The binder covers a mixed surface on a DUF1802 family protein from Halobacteria. One side is an acidic stretch running from a helix into a loop, the other is a set of loops and strands carrying basic residues, and tyrosine and histidine rings lie in between. The binder is a three-helix miniprotein of 64 residues.

Target sequence: MSDAATAESEPTPALKERAGVVSALLEGAQTVLVRHPTLDPGTIDERFVLYPAYSHQNPDRYQDRYEGYYHRASTKPDAGIPIRGVADVRAEYTVSSDEVEALATQYVYTPDGLRDKYDPDDDLRVLLLRVRELESPRLIEERGSYRGCRAWIDLESDAGIDPEAATPVLDDATFAERRAAVRDALE

Starting binder: MNVTREELKKLIRDARRRVKNPELKEELRELFYMVEDQDDDPEEFEELQRKFEELLEKIEESEQ

A model of the two together, with the target as the first chain:
């Protein structure tokens, strides 16, 4: 019996992110996340589930060409929270709020939309993600332990997520080009 | 208090820039991001507003 059977009883790390942004990651329109430093764990897990949060989405944050991600993901499904993917962290950068504009071509928000989320006096973390999609969405129950003010949560063992079955949304060459573009933008 | 999420964020940011006590500055920074990350839970939002009001009282006392 492997540690995998024991791991099914262990919490599964997840990040709550606005559902439109989760959809963009899963479609490969975006390969980065910009996170604030204060509520992130001291060490971000190298792998986490993408948990779509439907509340407080603001269409004005999106570039016009990407506003469709907001519209298609604006309403929480009645059946539950659809878990569609996992992310592996491949690189991490610390940038100032002013420097986040250098990444404008790497995410679906406008630079102003991204700055609106953060205090401009803070340094920000940029995570380069290898996003992988599950064969089919797993509908999980929304629980009180998943709600609140924390973006980083642990999913209960009944979530049944198998990250080994998930496949990358971008091929290796495309991901390598995205990683290089991010690195070059940040120097 | 009766403000929107975006109004609350602005109020917290403005307070953060004026406060001199570093521990209160840090509490305000954490509160700002709790408001940004908050899910749609009206009771939780009311609690964040109350926490801000408590911090404003602490700030006023510290500046007396």
């Amino acid at each position: 019996m492997s540690d995998a059977a024991t791991a099914e009883s262990e919490p599964t790390p997840a990040l709550k992110e606005r559902a439109g942004v989760v959809s963009a990651l899963l479609e490969g329109a975006q390969t980065v996340l910009v996170r604030h430093p204060t509520l992130d764990p001291g060490t971000i897990d190298e792998r986490f589930v993408l948990y779509p949060a439907y509340s407080h989405q603001n269409p004005d944050r999106y570039q016009d060409r990407y506003e469709g991600y907001y519209h298609r993901a604006s309403t929480k499904p009645d059946a539950g929270i659809p878990i569609r993917g996992v992310a592996d962290v491949r690189a991490e950068y610390t940038v100032s709020s002013d420097e986040v504009e250098a990444l404008a071509t790497q995410y679906v928000y406008t630079p102003d939309g991204l700055r609106d989320k953060y205090d401009p006096d803070d340094d920000l973390r940029v995570l380069l993600l290898r996003v992988r999609e599950l064969e089919s969405p797993r509908l999980i129950e929304e629980r009180g332990s998943y709600r609140g003010c924390r973006a980083w949560i642990d999913l209960e063992s009944d979530a049944g997520i198998d990250p080994e079955a998930a496949t990358p949304v971008l091929d290796d060459a495309t991901f390598a080009e995205r990683r290089a573009a991010v690195r070059d933008a940040l120097e | 208090m009766n403000v929107t999420r975006e109004e609350l964020k602005k109020l917290i940011r403005d307070a953060r820039r004026r406060v001199k006590n570093p521990e209160l500055k840090e509490e305000l920074r954490e509160l700002f991001y709790m408001v940004e990350d908050q899910d749609d839970d009206p009771e939780e939002f009311e609690e964040l507003q109350r926490k801000f009001e408590e911090l404003l009282e602490k700030i006023e006392e510290s500046e007396q």

Nothing here is measured in a lab: every structure and every outcome comes from a computational model. Each variant adds mutations to the running best, initially the starting binder, and is compared with it. Mutations are always in the binder.

Arg16→His, Glu36→Gln and Gln38→Trp together score far below the starting binder. The model cannot place this variant reliably, so only the old contacts are informative. Arg16 in helix 1 forms salt bridges with target Asp119 and Asp122, Glu36 in helix 2 pairs with target Arg61, and Gln38 in the following loop hydrogen-bonds to target His56. Removing charges at both sites while adding a bulky ring could be costly in several ways.

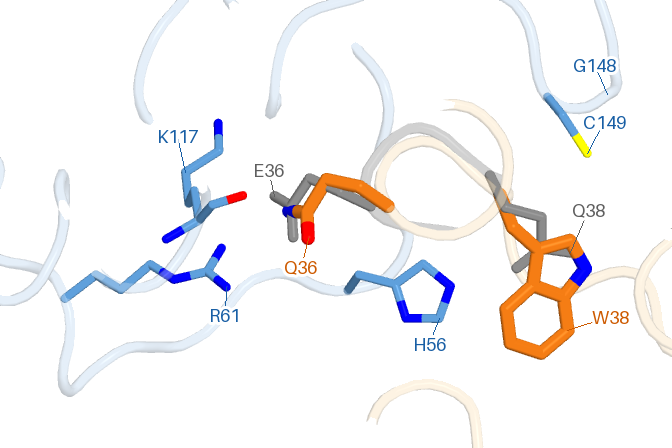
Gln38→Trp and Glu36→Gln near target His56, Arg61 and Cys149, with old side chains gray, new ones orange and target residues blue. The close-ups each come from a single predicted structure, whose polar contacts are dashed; the discussion ignores those that don't recur across predictions.

With Phe32→Tyr, Gln38→Met and Glu63→Asp, predicted affinity is about unchanged, and the starting binder stays. Tyr32 in helix 2 lies against target Tyr118 and Asp119, as the phenylalanine does. Met38 gives up the hydrogen bond to target His56 but still rests on Cys149, which suggests that bond is dispensable. Position 63 makes no lasting contact in either form.

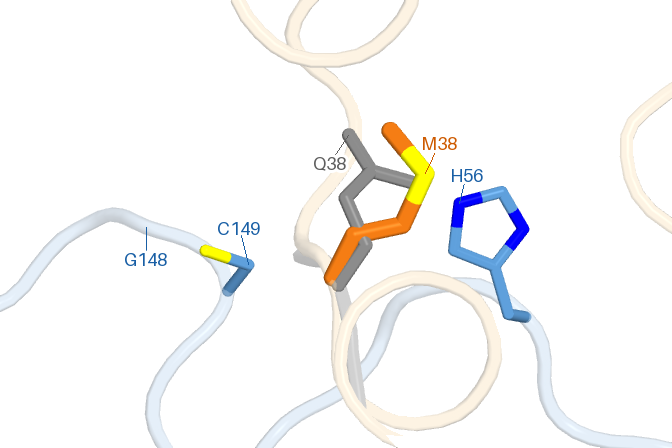
Gln38→Met beside target His56, Gly148 and Cys149.

The variant with Arg5→Tyr, Gln38→Met and Glu44→Ile is a better predicted binder and becomes the running best. Arg5 in helix 1 sits near target Arg18, positive against positive. Tyrosine replaces that repulsion with a hydrogen bond and keeps the contact with target His56, and binder Glu36 gains a salt bridge to Arg18. Met38 and Ile44, the latter in helix 3, bring nonpolar surfaces to target Cys149 and Gly148 respectively. Both charge relief and packing plausibly help.

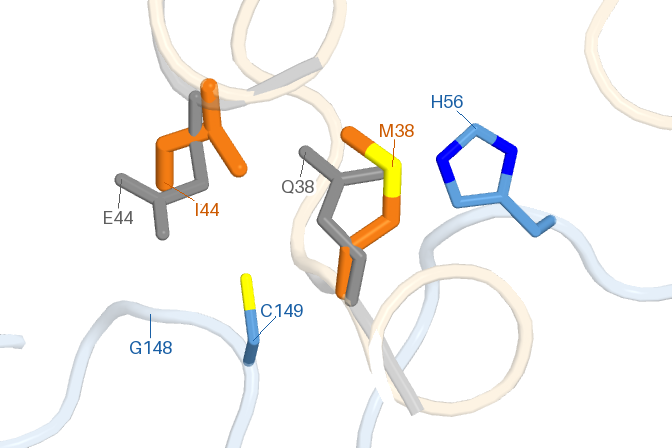
Gln38→Met and Glu44→Ile with target His56, Gly148 and Cys149.

Predicted affinity falls sharply with Glu6→His, Lys9→Tyr and Asp39→Phe. Asp39, in the loop after helix 2, pairs with target Lys16 and hydrogen-bonds to the backbone of Gly148. Phenylalanine loses those interactions and lies against target Lys16, Glu17 and Arg18, and the whole binder shifts. In helix 1, Tyr9 loses the salt bridge to target Asp116, while His6 only grazes that residue. The lost charge pairs probably outweigh the new packing.

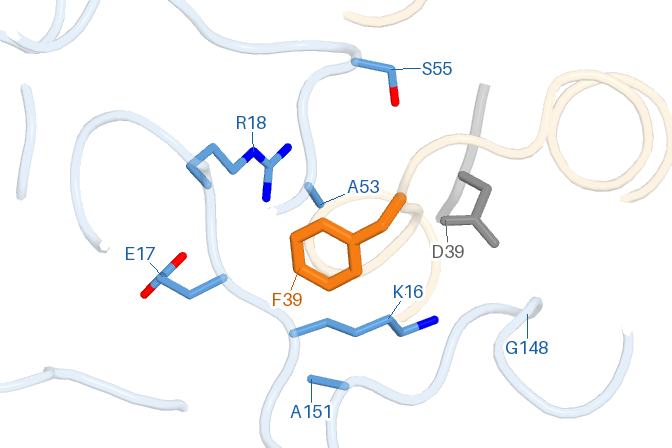
Asp39→Phe among target Lys16, Glu17, Arg18, Gly148 and Ala151.

Tyr33→Met, Asp39→Asn and Asp40→Asn make the design much less likely to bind, by the model. Asn39 keeps the bonds to target Gly148, but has only a hydrogen bond to Lys16 in place of the salt bridge. Asn40 stays by target Ser55. Met33 in helix 2 drops the tyrosine's hydrogen bonds to target Asp119 and Asp122. Asparagine nearly matches aspartate in shape, so the loop's lost negative charge is one candidate cause, though not separated from the change at 33.

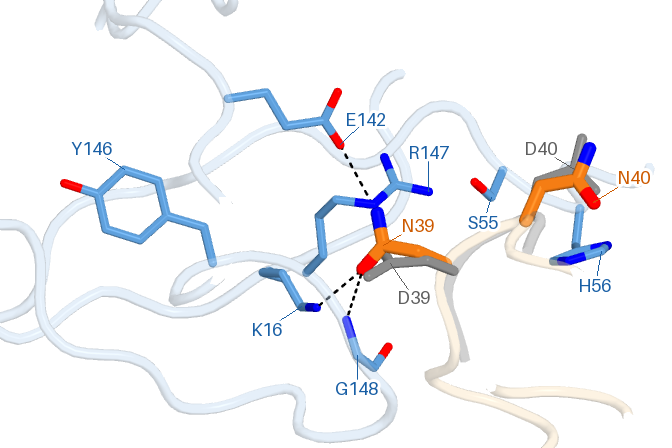
Asp39→Asn and Asp40→Asn near target Lys16, Ser55, Glu142 and Gly148.

Combining Arg13→Glu, Asp37→Lys and Leu48→Glu gives a far poorer predicted binder, with no trustworthy bound structure. In the running best, Arg13 in helix 1 bonds to the backbone of target Asp116 and Tyr118, Asp37 in helix 2 pairs with target Arg35, and Leu48 in helix 3 touches target Cys149. The charge reversals would put an acid by the acidic stretch and a base by an arginine, so repulsion is a reasonable explanation.

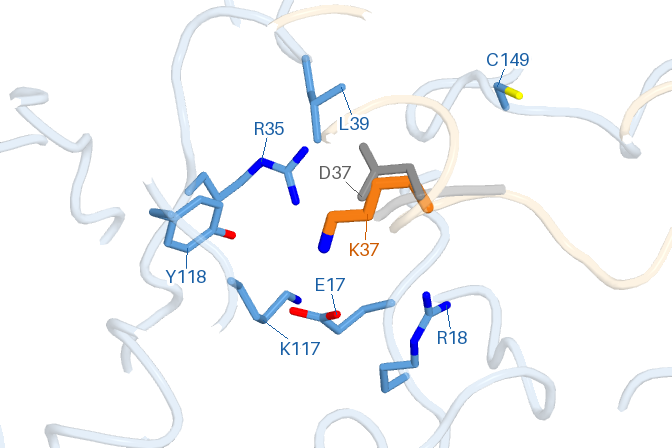
Asp37→Lys with target Arg18, Arg35, Tyr118 and Cys149.

Arg16→Tyr, Glu30→Phe and Tyr33→Leu score about level with the running best and are not kept. Tyr16 still leans on target Asp119 but cannot form salt bridges, and Leu33 loses the hydrogen bonds to target Asp119 and Asp122. Meanwhile Phe30 in helix 2 and Leu33 both cover target Thr38 and Leu39. Added nonpolar contact may be offsetting the polar losses.

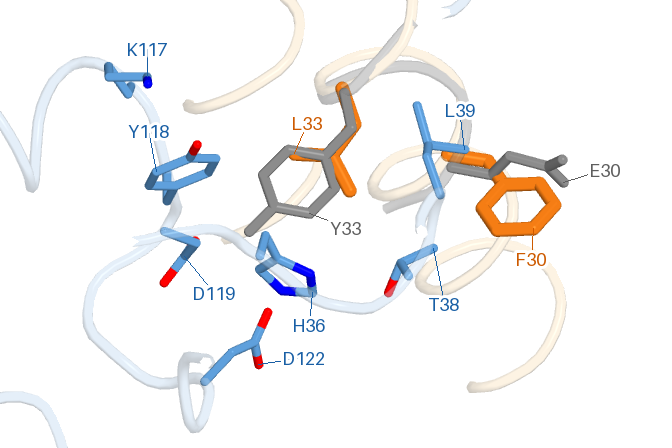
Tyr33→Leu and Glu30→Phe against target His36, Thr38, Leu39 and Tyr118.

Under Met34→Gln, Glu36→Leu and Met38→Arg, predicted affinity drops steeply. Leu36 keeps its backbone bond to target Arg18, but the glutamate's salt bridges to Arg18 and Arg61 are gone. Gln34 in helix 2 puts a polar group against target Leu39 and Cys149. Arg38 gains hydrogen bonds to target His56, yet binder Asp39 next door loses its pairing with target Lys16. Again, the basic side of the target seems to need acidic partners.

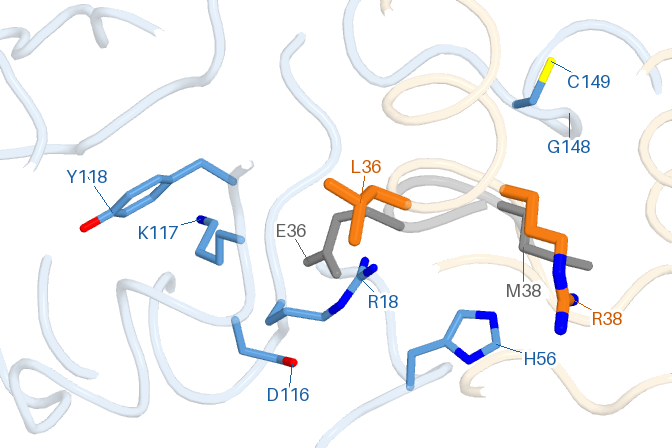
Glu36→Leu and Met38→Arg near target Arg18, His56, Lys117 and Cys149.

Phe32→Tyr with Tyr33→Met scores above the running best and replaces it. The new hydroxyl at 32 reaches the backbone of target Asp116, and the ring lies on Tyr118 and Asp119. Met33 keeps packing against target His36 and Tyr118, without the old hydrogen bonds. Each mutation has appeared before in a variant that brought no gain, so their effects may depend on their companions. This result also points toward the loop asparagines as the trouble in the earlier Met33 variant.

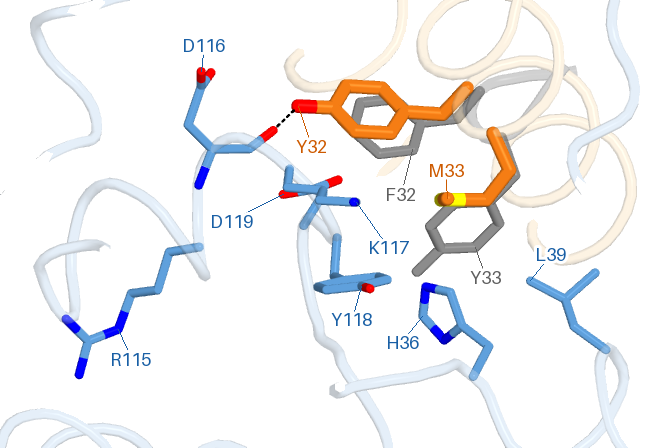
Tyr33→Met and Phe32→Tyr with target His36, Asp116, Tyr118 and Asp119.

Glu26→Gln and Gln49→Glu leave predicted affinity essentially where it is, and neither is carried forward. Gln26 in helix 2 picks up a hydrogen bond to target Thr38, where the glutamate has no stable contact. Position 49 in helix 3 stays clear of the target. An extra hydrogen bond at the rim need not add much, since water can satisfy the same groups.

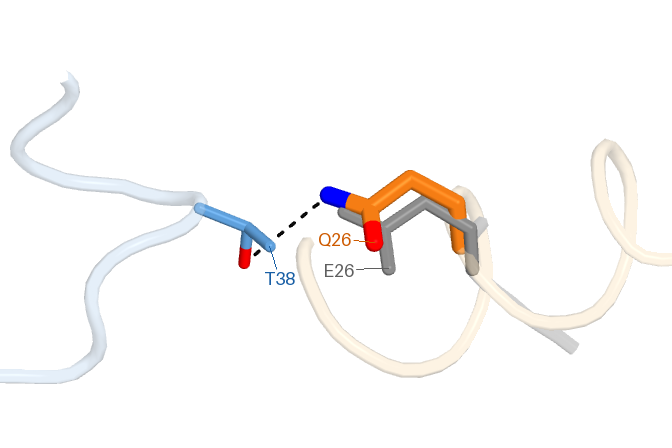
Glu26→Gln next to target Thr38.

A variant carrying Arg16→Ala, Arg29→Met and Asp40→Tyr is far less likely to bind, by the model. Ala16 is too short to reach target Asp119 and Asp121, which the arginine holds through salt bridges. Met29 in helix 2 loses contact with target His36 and the hydrogen bond to Thr38. Tyr40 preserves the backbone bond to target Ser55, though it removes a loop charge. Stripping two arginines from beside the acidic stretch probably matters.

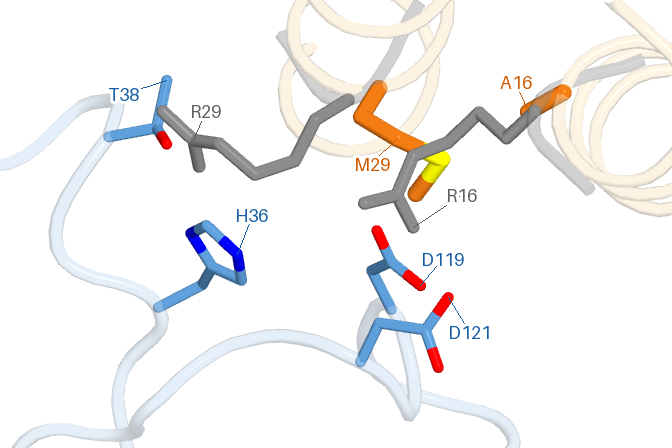
Arg29→Met and Arg16→Ala with target His36, Thr38, Asp119 and Asp121.

Tyr5→Leu, Arg13→His and Leu48→Ile land far below the running best. Leu5 still touches target His56 but cannot hydrogen-bond to Arg18. His13, shorter and mostly neutral, trades the salt bridge with target Asp116 for contacts with Asp119 and Pro120, and binder Arg17 loses its bridge to Asp119. Position 48 only brushes target Cys149 either way. A weakened hold by helix 1 is the likeliest reading.

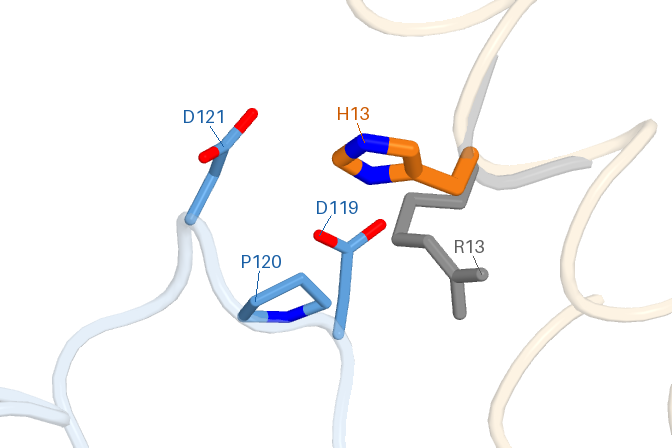
Arg13→His near target Asp119, Pro120 and Asp121, with the old binder laid onto the new pose.

Glu6→Arg, Tyr32→Phe and Asp39→Met yield a much poorer predicted binder. Arg6 removes a like-charge encounter with target Asp116 but finds no partner. Phe32 loses the hydrogen bond to that residue's backbone. Met39 retains the backbone-to-backbone bond with target Gly148, while losing the other hydrogen bond there and the salt bridge to Lys16. Aromatic, amide and now flexible nonpolar replacements for Asp39 all accompany large losses, which suggests its carboxylate is important.

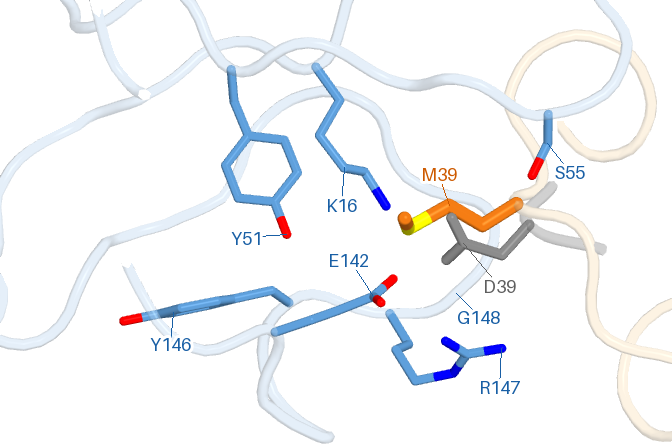
Asp39→Met with target Lys16, Glu142, Arg147 and Gly148.

Predicted affinity falls with Arg16→Asn, Met34→Arg and Ile44→Thr. Asn16 only skims target Asp119, and its salt bridges are gone, although binder Arg29 takes up a pairing with Asp119. Arg34 and Thr44 maintain contact around target Cys149, but with more polar side chains. Lost reach at 16 and a poorer nonpolar patch could both contribute.

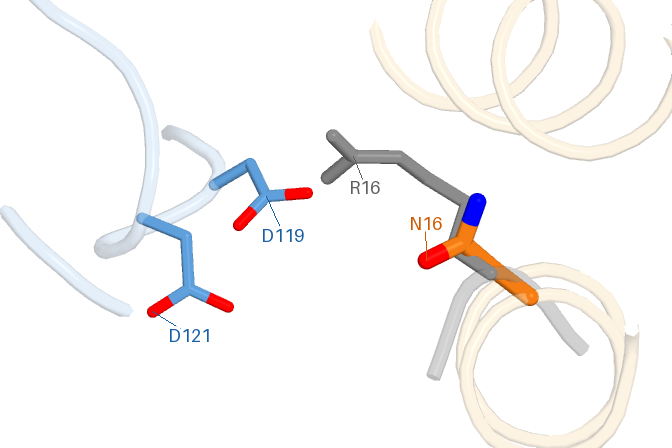
Arg16→Asn beside target Asp119 and Asp121.

By the model, Thr4→Asp, Lys9→Arg and Glu26→Gln make binding more likely, and this variant is the new running best. Lys9 at this stage merely sits near the like-charged target Arg61. Arginine remains near it, but also forms a salt bridge to target Asp116 and a hydrogen bond to its backbone. Binder Arg29 gains bonds to target Asp119 and Asp121. Asp4, just before helix 1, makes no steady contact, and Gln26 hardly touches target Thr38. Arg9 is thus the most plausible contributor, though it is not tested alone.

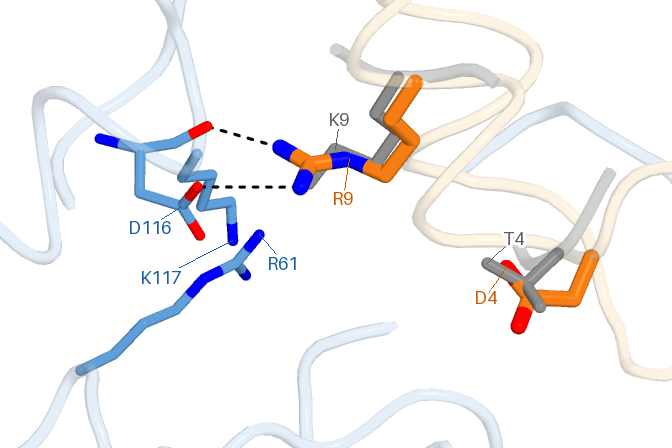
Lys9→Arg and Thr4→Asp with target Arg61, Asp116 and Lys117.

Arg9→Lys, Arg16→His and Asp37→Thr score below the running best. Lysine gives up the newly made bonds to target Asp116. His16 rests on target Pro120 instead of bridging to Asp119 and Asp121, and binder Arg29 loses its bonds in the same region. Thr37 packs against target Cys149, Arg150 and Ala151, which the aspartate touches only lightly, but this apparently cannot compensate.

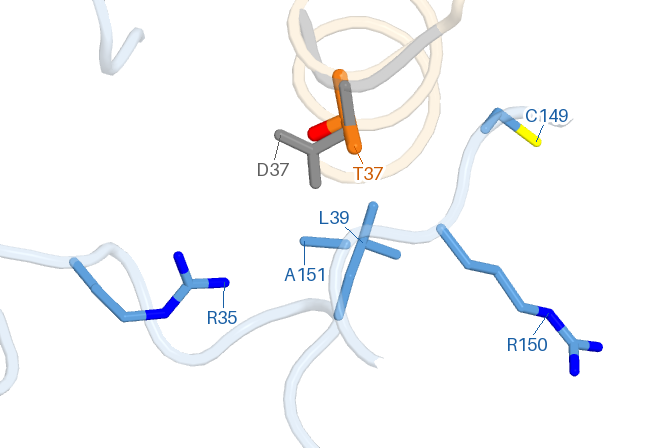
Asp37→Thr near target Arg35, Cys149, Arg150 and Ala151.

With Gln26→Glu, Met33→Tyr and Glu53→Met, the design is a poorer predicted binder. Neither Glu26 nor position 53 in helix 3 has a steady target contact. Tyr33 regains its hydrogen bonds to target Asp119 and Asp122, but binder Arg17 loses its bridge to Asp119 and binder Arg29 leaves target His36. The larger ring may disturb the surrounding arginines.

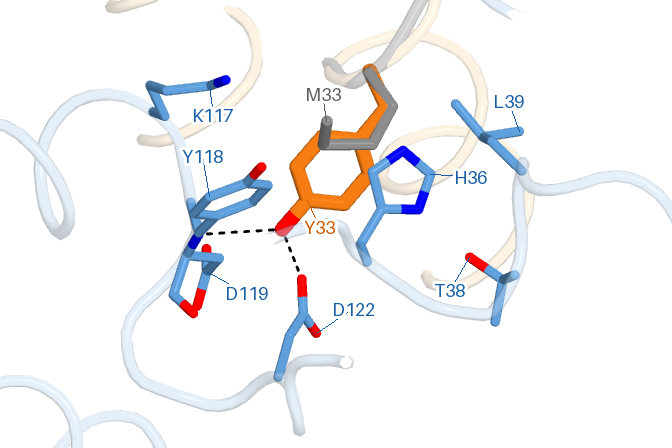
Met33→Tyr among target His36, Tyr118, Asp119 and Asp122.

Tyr32→Phe with Met33→Tyr, which restores the starting pair, lowers predicted affinity. Phe32 loses the bond to the backbone of target Asp116 and the contact with Asp119. Tyr33 again makes its hydrogen bonds, and again binder Arg17 and Arg29 lose the same contacts. The reversal supports Tyr32 and Met33 as a pair, without dividing the credit between them.

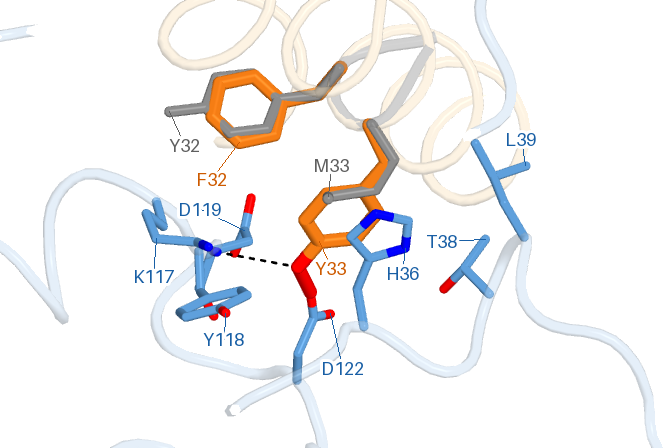
Met33→Tyr and Tyr32→Phe with target His36, Tyr118, Asp119 and Asp122.

The best design overall carries Thr4→Asp, Arg5→Tyr, Lys9→Arg, Glu26→Gln, Phe32→Tyr, Tyr33→Met, Gln38→Met and Glu44→Ile. It scores far above the starting binder, and its interface is predicted with confidence.

Final binder: MNVDYEELRKLIRDARRRVKNPELKQELRELYMMVEDMDDDPEIFEELQRKFEELLEKIEESEQ

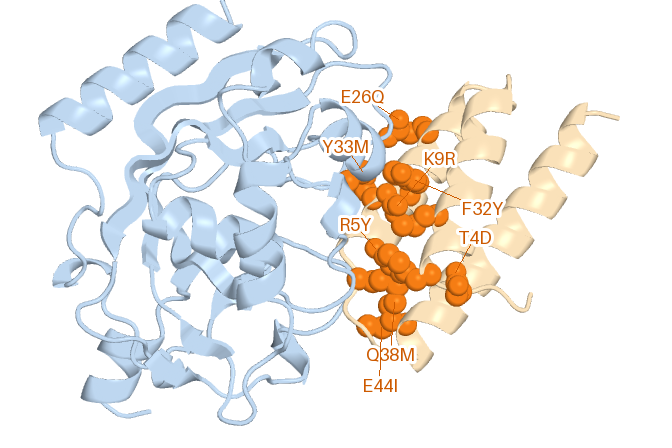
The final complex, with the target pale blue, the binder pale orange and side chains that differ from the start as orange spheres.

The predictions favor a binder that answers each part of this surface in kind, although every lesson comes from mutations made in groups. Target Asp116, Asp119 and Asp121 are best met by arginines at binder positions 9, 13, 16, 17 and 29. Shorter residues at 16 always accompany a loss, while tyrosine is tolerated in one combination. The basic side calls for acids, with binder Glu36 facing target Arg18 and Arg61, and binder Asp39 facing target Lys16. Binder Asp37 and Asp40 also appear worth keeping.

Between the charged regions, the model prefers Tyr32 with Met33 over target Tyr118, uncharged Tyr5 against target His56, and nonpolar Met34, Met38 and Ile44 around target Gly148 and Cys149. It disfavors placing like charges together, neutralizing the acids at binder positions 36 and 39, and adding a hydrogen bond at the expense of a neighbor's contacts.